Scientist: The target is tRNA threonylcarbamoyladenosine biosynthesis protein TsaE, from unclassified Candidatus Peregrinibacteria.

Target sequence: MITSKSEEETKKIAKKIAEKVENGGFIALFGDLGSGKTVFVKGLAEAFNIKGFSVKSPTYTYIRRYPLEIKNIYHIDLYRLEKIDELLLREILELMEDDKNILIIEWAEKMLENLPSKRIDVVFKYLDENSRQIDIHDKTGN

Starting minibinder: NEEREAIIAFLRESFMKQMRYLRDGEKEAFKEEIELFKKYGALVDSQYQYFASMLKSLYNDQFGPFNQ

Folding the sequences together gives this model.
């Protein structure tokens, strides 16, 4: 459990998590609006050196792909989804079959039982204007 | 299997509701909801025990242990 007192501290935490998944992985983000997920995702994007990263969630397609030289980073935002359908779920799970891919899922609460067993869960809670609570559960076995 | 899907839909909503209760300081509502979450989660998948533990950990860090 970490208290972050600035956007820069939140990005620092994200950069440490990015190191844990540099060779592939699944990061599940939990928390309400304004809880720090967007800043955390920006920190991940900076750590992966993603060019042209969009701060806007991939609302219409739910999935945005950022190709790197030897891997892909997928930013998935389930915020607007009322119910995950079988096709979307299958697509997400198939992306994980390539063990070099990195999946970042916002609003992971919407696919609880379908999350892969090996993952990193990051839980965000708003404390005040400058502070967030960040709880990290590393389920990768490393 | 429609009944299982209804329980899963409830569990997703219950998780999000509990996160809102933590945000809003609604201690008693949280305590009541997490018991329903644990009860119905046990009918679906053992991973829901982990999610209940995650929610309880967030409560304890914010408010202190509610079972003590």
């Amino acid at each position: 459990m970490i208290t972050s007192k600035s956007e820069e501290e939140t990005k620092k935490i994200a950069k440490k998590i990015a190191e844990k998944v540099e060779n592939g992985g699944f990061i599940a983000l939990f928390g309400d609006l304004g809880s720090g997920k967007t800043v955390f995702v920006k920190g991940l994007a900076e750590a992966f050196n993603i060019k042209g990263f969009s701060v806007k969630s991939p609302t219409y397609t739910y999935i945005r792909r950022y190709p790197l030289e030897i891997k892909n980073i997928y930013h998935i935002d389930l915020y607007r989804l009322e119910k995950i359908d079988e096709l979307l779920l299958r697509e997400i799970l198939e992306l994980m079959e390539d063990d070099k891919n990195i999946l970042i899922i916002e609003w992971a609460e919407k696919m609880l039982e379908n999350l892969p067993s090996k993952r990193i869960d990051v839980v965000f809670k708003y404390l005040d204007e400058n502070s967030r609570q960040i709880d990290i559960h590393d389920k990768t076995g490393n | 299997n429609e009944e299982r899907e209804a329980i899963i839909a409830f569990l997703r909503e219950s998780f999000m509701k509990q996160m809102r209760y933590l945000r809003d300081g609604e201690k008693e509502a949280f305590k009541e909801e997490i018991e329903l979450f644990k009860k119905y989660g046990a009918l679906v998948d053992s991973q829901y025990q982990y999610f209940a533990s995650m929610l309880k950990s967030l409560y304890n860090d914010q408010f202190g242990p509610f079972n003590q």

All structures and binding effects discussed here are computed predictions, not experimental findings.

The first candidate makes the binder edits D45->S and F51->Y. Beneficial, detrimental or neutral?

Colleague: Beneficial, as predicted. In helix 3, F51 rests against target F30, L112 and L115. Tyrosine keeps the L112 packing and adds hydrogen bonds to that residue's backbone and to target R119, although binder Q47 loses its bond to R119 and Y48 lets go of target E113. The site seems to suit a ring with a polar tip, but loop residue S45, now grazing E113, may contribute. Both edits carry forward.

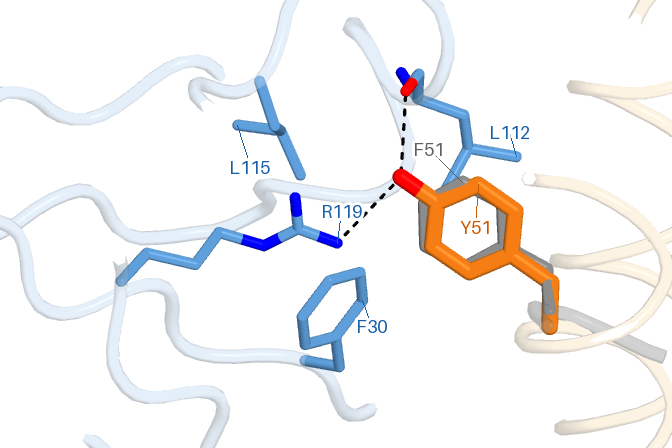
F51->Y beside target F30, L112, L115 and R119, with the old side chain gray, the new one orange and target residues blue. These views use one predicted model apiece and draw its polar contacts as dashes; the text goes by what most predictions agree on, which may be fewer bonds.

Scientist: Gain, loss or no change from adding R4->I, M19->A and Y51->E?

Colleague: A large predicted loss, with no reliable placement of the binder. Isoleucine cannot keep R4's salt bridge to target E113, alanine shortens M19's reach toward target V123, and glutamate replaces the ring against target L112 with a charge. Any of these could matter, and none is kept.

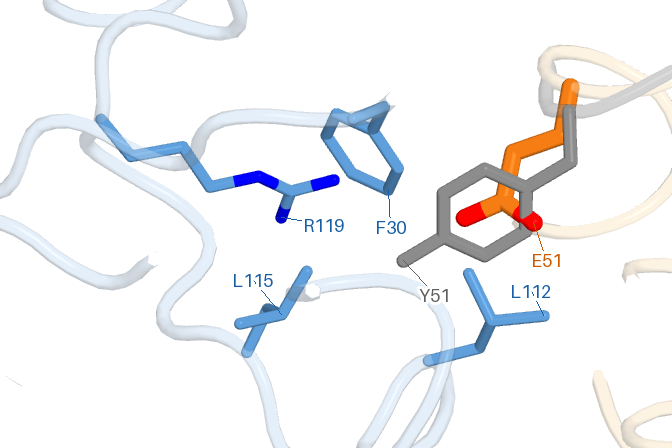
Y51->E laid onto the earlier pose, near target F30, L112, L115 and R119.

Scientist: Does I8->Y favour binding or disfavour it?

Colleague: It favours it in the model. I8, in helix 1, only brushes target E113, whereas tyrosine lies against it, and binder Q47 regains its hydrogen bond to target R119. The broad ring probably covers more of the glutamate's side chain. Y8 joins the best design so far.

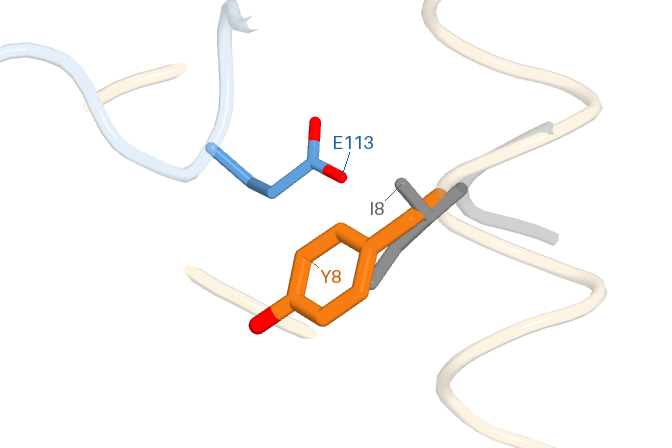
I8->Y beside target E113.

Scientist: Say what Y8->K with Y51->F does to the interaction.

Colleague: The pair is predicted to loosen it greatly. K8 stays against target E113 and forms a salt bridge with it, but binder R12 loses its own bridge there. F51 touches target F30 and L112, yet lacks the hydroxyl that bonds to the L112 backbone and target R119. Binder Q47 also releases R119, and Y50 leaves target H137. The new bridge apparently cannot repay these losses, so both tyrosines stay.

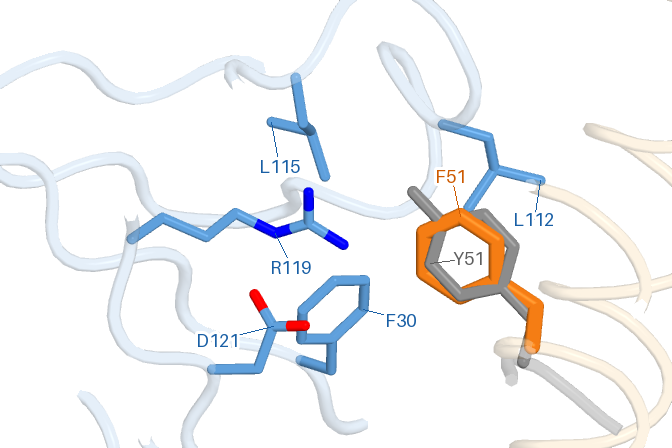
Y51->F among target F30, L112, L115, R119 and D121.

Scientist: Choose a label for L11->Y, Q47->E and Y48->F: beneficial, detrimental or neutral.

Colleague: Strongly detrimental, by prediction, and no dependable complex emerges. Beforehand, binder L11 grazes target L112, Y48 leans on it, and Q47 hydrogen-bonds to target R119. Added bulk at 11 or the missing hydroxyl at 48 might disturb that patch, but the effects cannot be separated. The candidate is dropped.

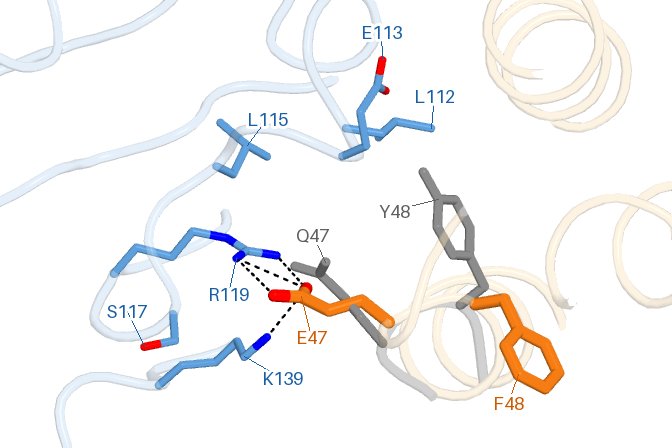
Q47->E and Y48->F near target L112, E113, R119 and K139.

Scientist: Gain, loss or no change from L22->D, L58->V and D61->K?

Colleague: A heavy computed loss, leaving the binding mode uncertain. Binder L58 covers target M1 and V123, which valine may be too short to do. D61 touches M1 and hydrogen-bonds to target Q133, and lysine reverses its charge. L22 only skims target K125, but aspartate could destabilise helix 1. The best design so far stands.

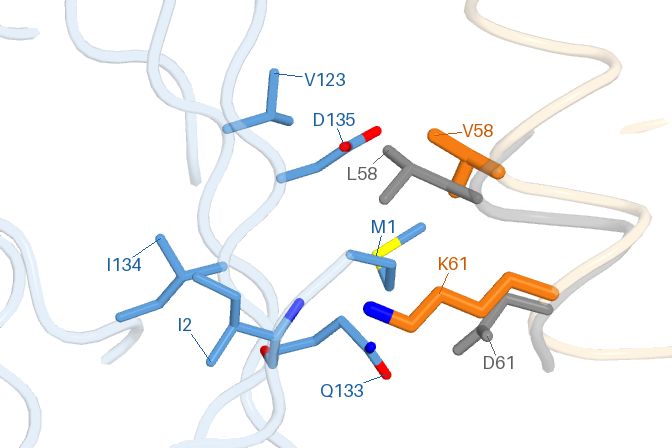
L58->V and D61->K laid onto the earlier pose, near target M1, V123, Q133 and D135.

Scientist: Do R20->E, Y51->F and D61->V favour binding or disfavour it?

Colleague: They sharply disfavour it in the prediction, which cannot place the binder with confidence. F51 lacks the hydroxyl for target L112 and R119, and valine's side chain cannot hydrogen-bond to target Q133. Binder position 20 also turns negative near target D32, which might repel it. All are discarded.

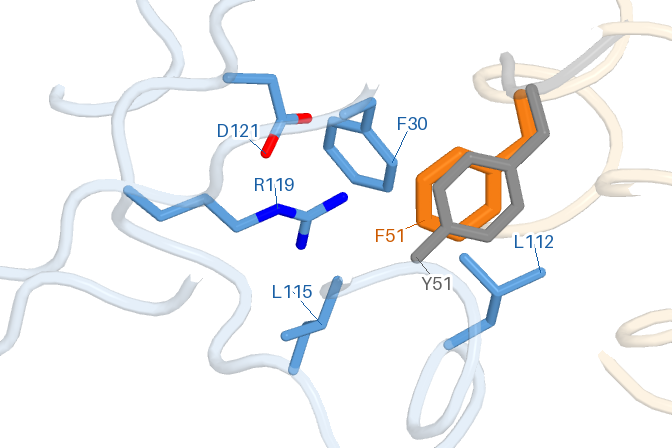
Y51->F with target F30, L112, L115, R119 and D121.

Scientist: What do L22->Y and R23->K do to the interaction?

Colleague: They are expected to weaken it severely, and there is no trustworthy structure to inspect. Binder R23 forms a salt bridge with target D32; lysine keeps the charge but has less reach and different bonding geometry. Tyrosine adds bulk where L22 just reaches target K125. Either might be responsible, and neither is retained.

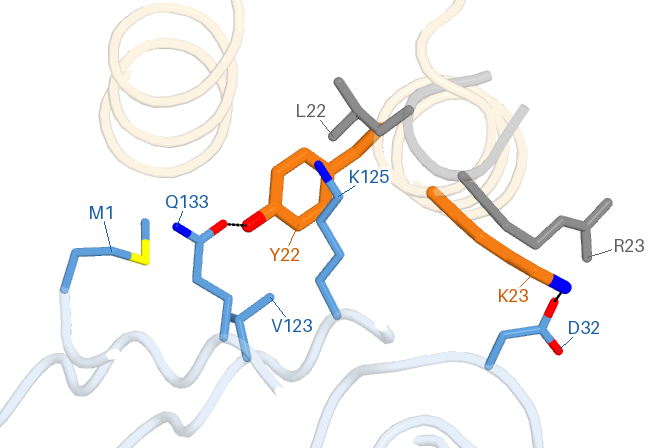
R23->K and L22->Y near target D32, V123 and K125.

Scientist: Are R20->N, Y51->F and D61->I beneficial, detrimental or neutral?

Colleague: Very detrimental in the model, with the bound arrangement unresolved. This time binder position 20 is neutral, so repulsion from target D32 cannot explain both this and the R20->E candidate. They share the removal of groups that bond to target L112, R119 and Q133, a plausible cause, though both also give up R20. Nothing carries forward.

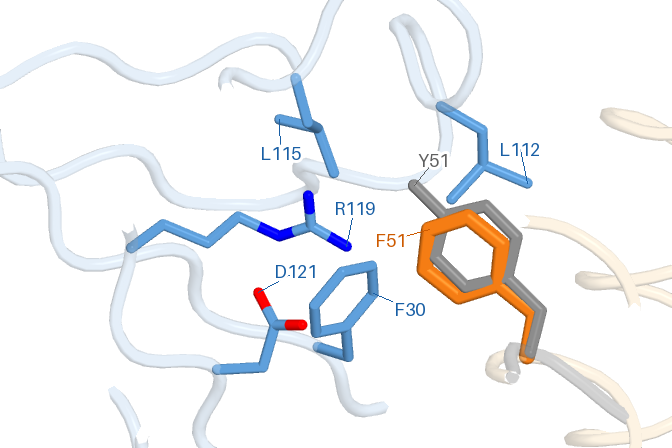
Y51->F alongside target F30, L112, L115, R119 and D121.

Scientist: Gain, loss or no change from I34->M, Q47->E and N60->D?

Colleague: A predicted gain. Binder Q47 hydrogen-bonds to target R119, while the similarly sized but negative glutamate forms salt bridges with target R119 and K139. Binder positions 34, in helix 2, and 60, in helix 3, make no lasting target contact before or after. Charge pairing is the visible explanation, though it is not isolated. It also suggests that the earlier loss with Q47->E involves its companion edits. All three enter the best design so far.

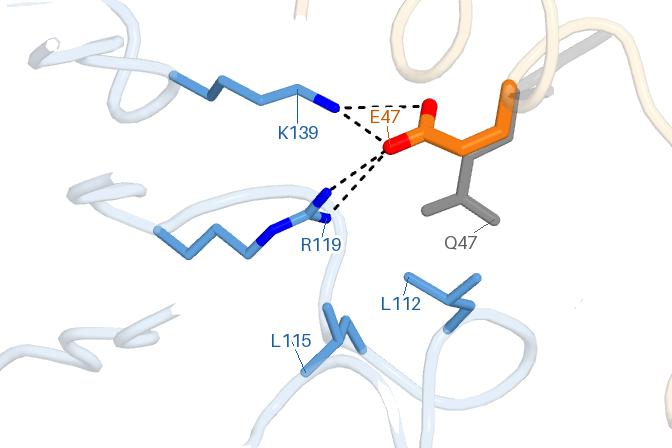
Q47->E near target L112, L115, R119 and K139.

Scientist: Does R12->E favour binding or disfavour it?

Colleague: It strongly disfavours predicted binding. R12, in helix 1, lies along target K83, K110 and E113 and forms a salt bridge with E113, despite the nearby positive K83. Glutamate keeps only the K110 contact. Binder M16 also loses K110, although Q62 gains packing against target K125. Arginine's reach and pairing seem to outweigh any repulsion, so R12 stays.

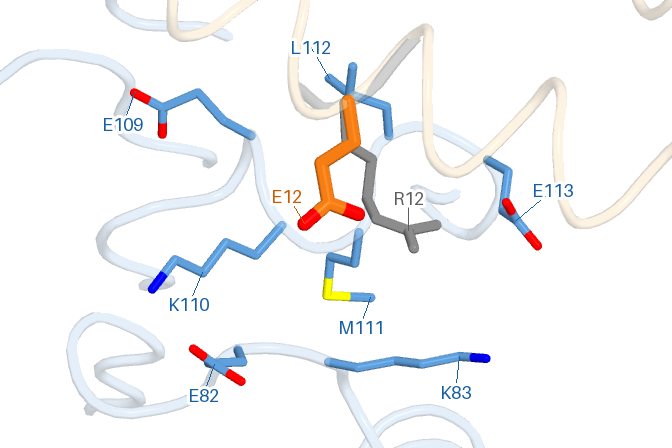
R12->E among target K83, E109, K110 and E113.

Scientist: Say what L11->M, R12->Y and L58->I do to the interaction.

Colleague: They loosen the modelled interaction a great deal. Y12 sits against target E109 and K110 but cannot form the salt bridge to target E113. M11 still only grazes target L112, and I58 keeps target V123 while trading M1 for D135. Binder Y48 gains a hydrogen bond to E113, but E5 loses its bridge to target K83 and M16 leaves K110. Losing arginine is a reasonable suspect, given R12->E. These edits are set aside.

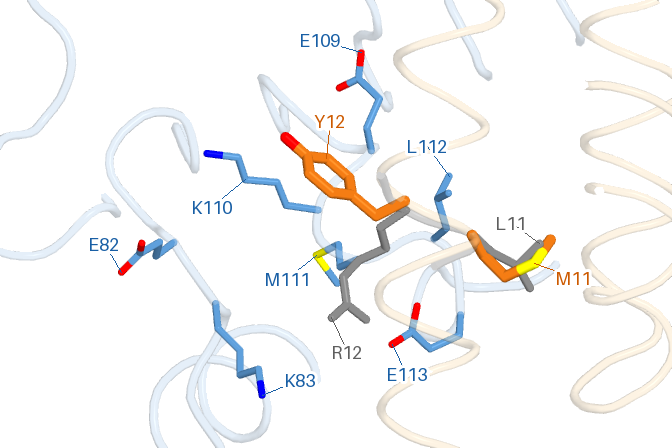
R12->Y and L11->M near target K83, E109, K110, L112 and E113.

Scientist: Which label fits G25->N: beneficial, detrimental or neutral?

Colleague: Highly detrimental, as computed, with no convincing bound structure. Binder G25 sits in a loop without steady target contact, so the contacts do not explain this. Glycine may allow a turn that positions the helices. It stays.

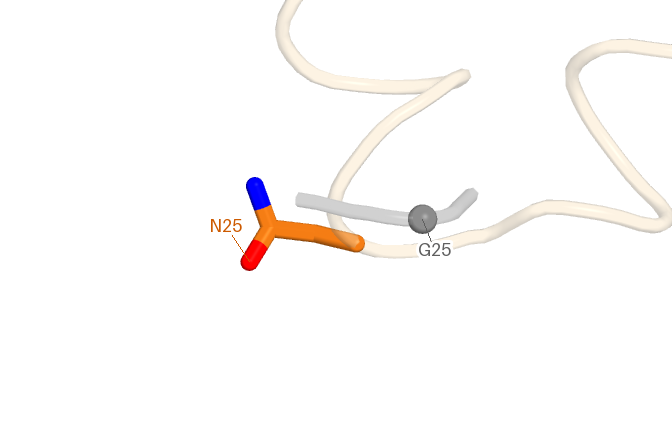
G25->N laid onto the earlier pose, with no target residue close enough to draw.

Scientist: Gain, loss or no change from Y51->M and S57->L?

Colleague: A steep predicted loss, and the binder's position becomes unclear. Methionine is hydrophobic but cannot reproduce Y51's hydrogen bonds to the target's L112 backbone and R119. Leucine might also crowd the spot where the small S57 brushes target M1 and D135. Neither is adopted.

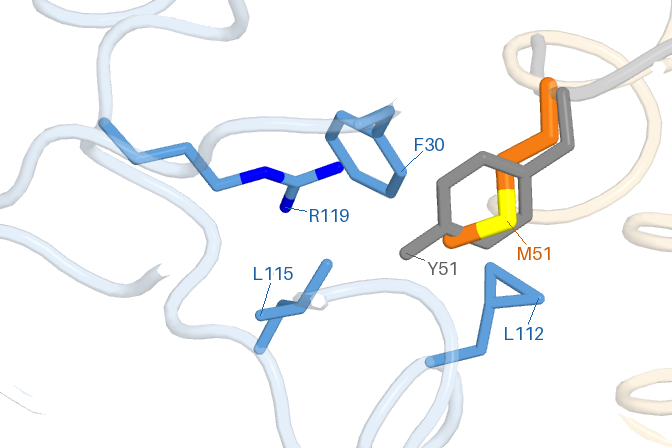
Y51->M beside target F30, L112, L115 and R119.

Scientist: Do L11->F, F15->V and Y50->R favour binding or disfavour it?

Colleague: They are expected to disfavour it heavily, with no settled pose. Binder F15 fits against target F30, E109 and L112, where valine probably leaves a gap that a ring at nearby 11 may not fill. Y50 hydrogen-bonds to target D121 and rests on target H137 and K139. Arginine could pair with D121, but brings positive charge close to K139. The best design so far is unchanged.

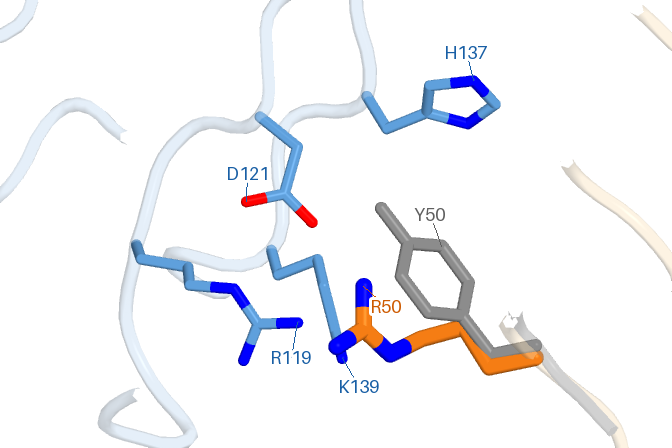
Y50->R laid onto the earlier pose, near target R119, D121, H137 and K139.

Scientist: What does M54->N do to the interaction?

Colleague: It loosens it drastically in the prediction, leaving no credible complex. M54, in helix 3, spans target D121, V123 and H137. Asparagine is shorter and polar, so it probably cannot supply the same flexible, nonpolar packing. As the only edit, it accounts for the loss, and methionine remains.

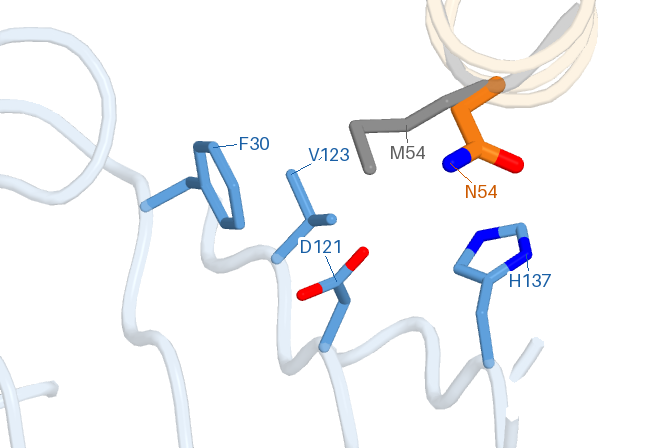
M54->N laid onto the earlier pose, near target F30, D121, V123 and H137.

Scientist: Beneficial, detrimental or neutral for F15->P, Y50->N and L58->M?

Colleague: Detrimental by a wide computed margin, with the placement in doubt. Proline removes the ring facing target F30 and L112 and may kink helix 1. Asparagine probably falls short of Y50's contacts with target D121, H137 and K139. Any effect of methionine beside target M1 and V123 is masked. None is taken up.

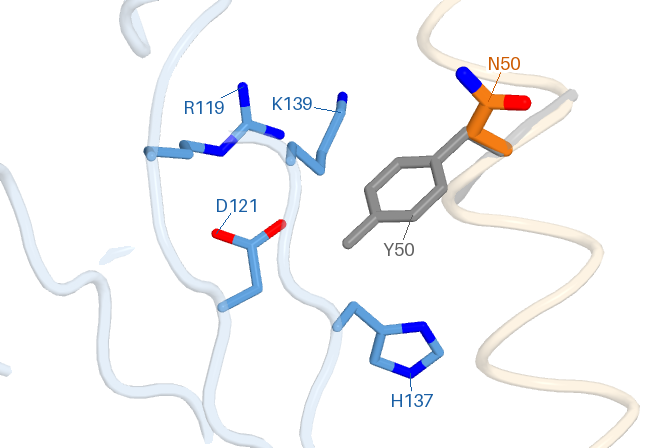
Y50->N laid onto the earlier pose, beside target R119, D121, H137 and K139.

Scientist: Gain, loss or no change from F15->W, Y50->H and M54->Y?

Colleague: A large modelled loss, again without a reliable structure. Tryptophan may overfill F15's place against target F30 and L112, and a rigid tyrosine may not fit where M54 meets target V123 and H137. Histidine may miss Y50's bond to target D121. The cause is unresolved, and the edits are dropped.

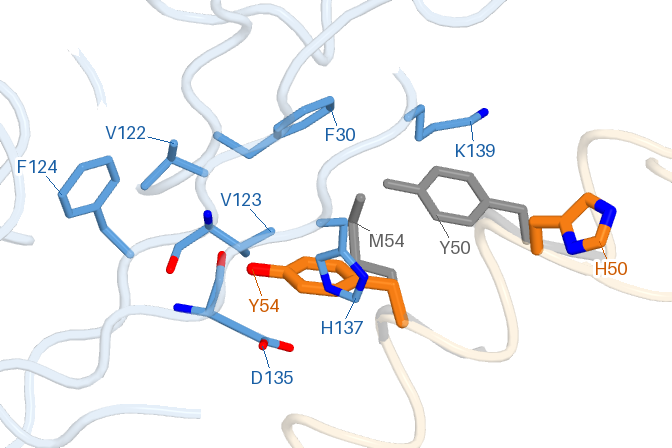
M54->Y and Y50->H laid onto the earlier pose, near target F30, V123, H137 and K139.

Scientist: Which design is best overall?

Colleague: The one carrying I8->Y, I34->M, D45->S, Q47->E, F51->Y and N60->D, which is predicted to be far better than the start.

Its sequence: NEEREAIYAFLRESFMKQMRYLRDGEKEAFKEEMELFKKYGALVSSEYQYYASMLKSLYDDQFGPFNQ

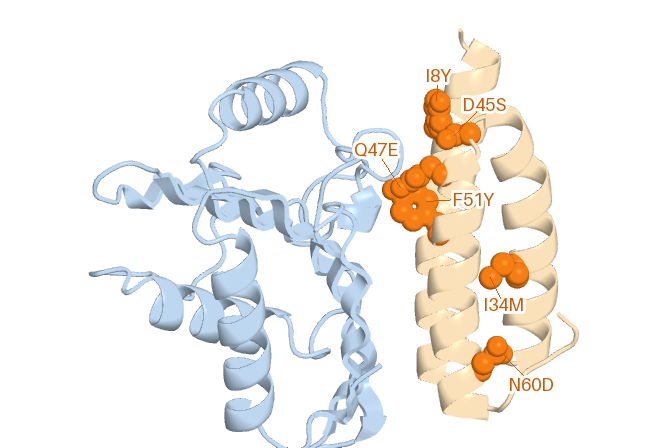
The final complex, with the target pale blue, the binder pale orange and side chains that differ from the start as orange spheres.

Scientist: So what does this target want from a binder?

Colleague: The predictions favour a nonpolar centre on helices 1 and 3: F15 and Y48 around target L112, and M19, M54 and L58 around target V123. Alongside it, they favour tyrosines, with Y8 covering target E113, Y50 bonding to target D121, and Y51 bonding to the L112 backbone and target R119. Complementary charges complete the modelled interface: binder E47 with target R119 and K139, R12 with target E113, R23 with target D32, and E5 with target K83.

Single edits give the clearest predictions: prefer tyrosine to isoleucine at 8, and avoid reversing the charge at 12 or putting asparagine at 54 or in place of the loop glycine at 25. Combined edits suggest, less firmly, keeping an acid at 47, preserving the rings at 15 and 50, and avoiding the loss of hydrogen-bonding groups at 51 and 61.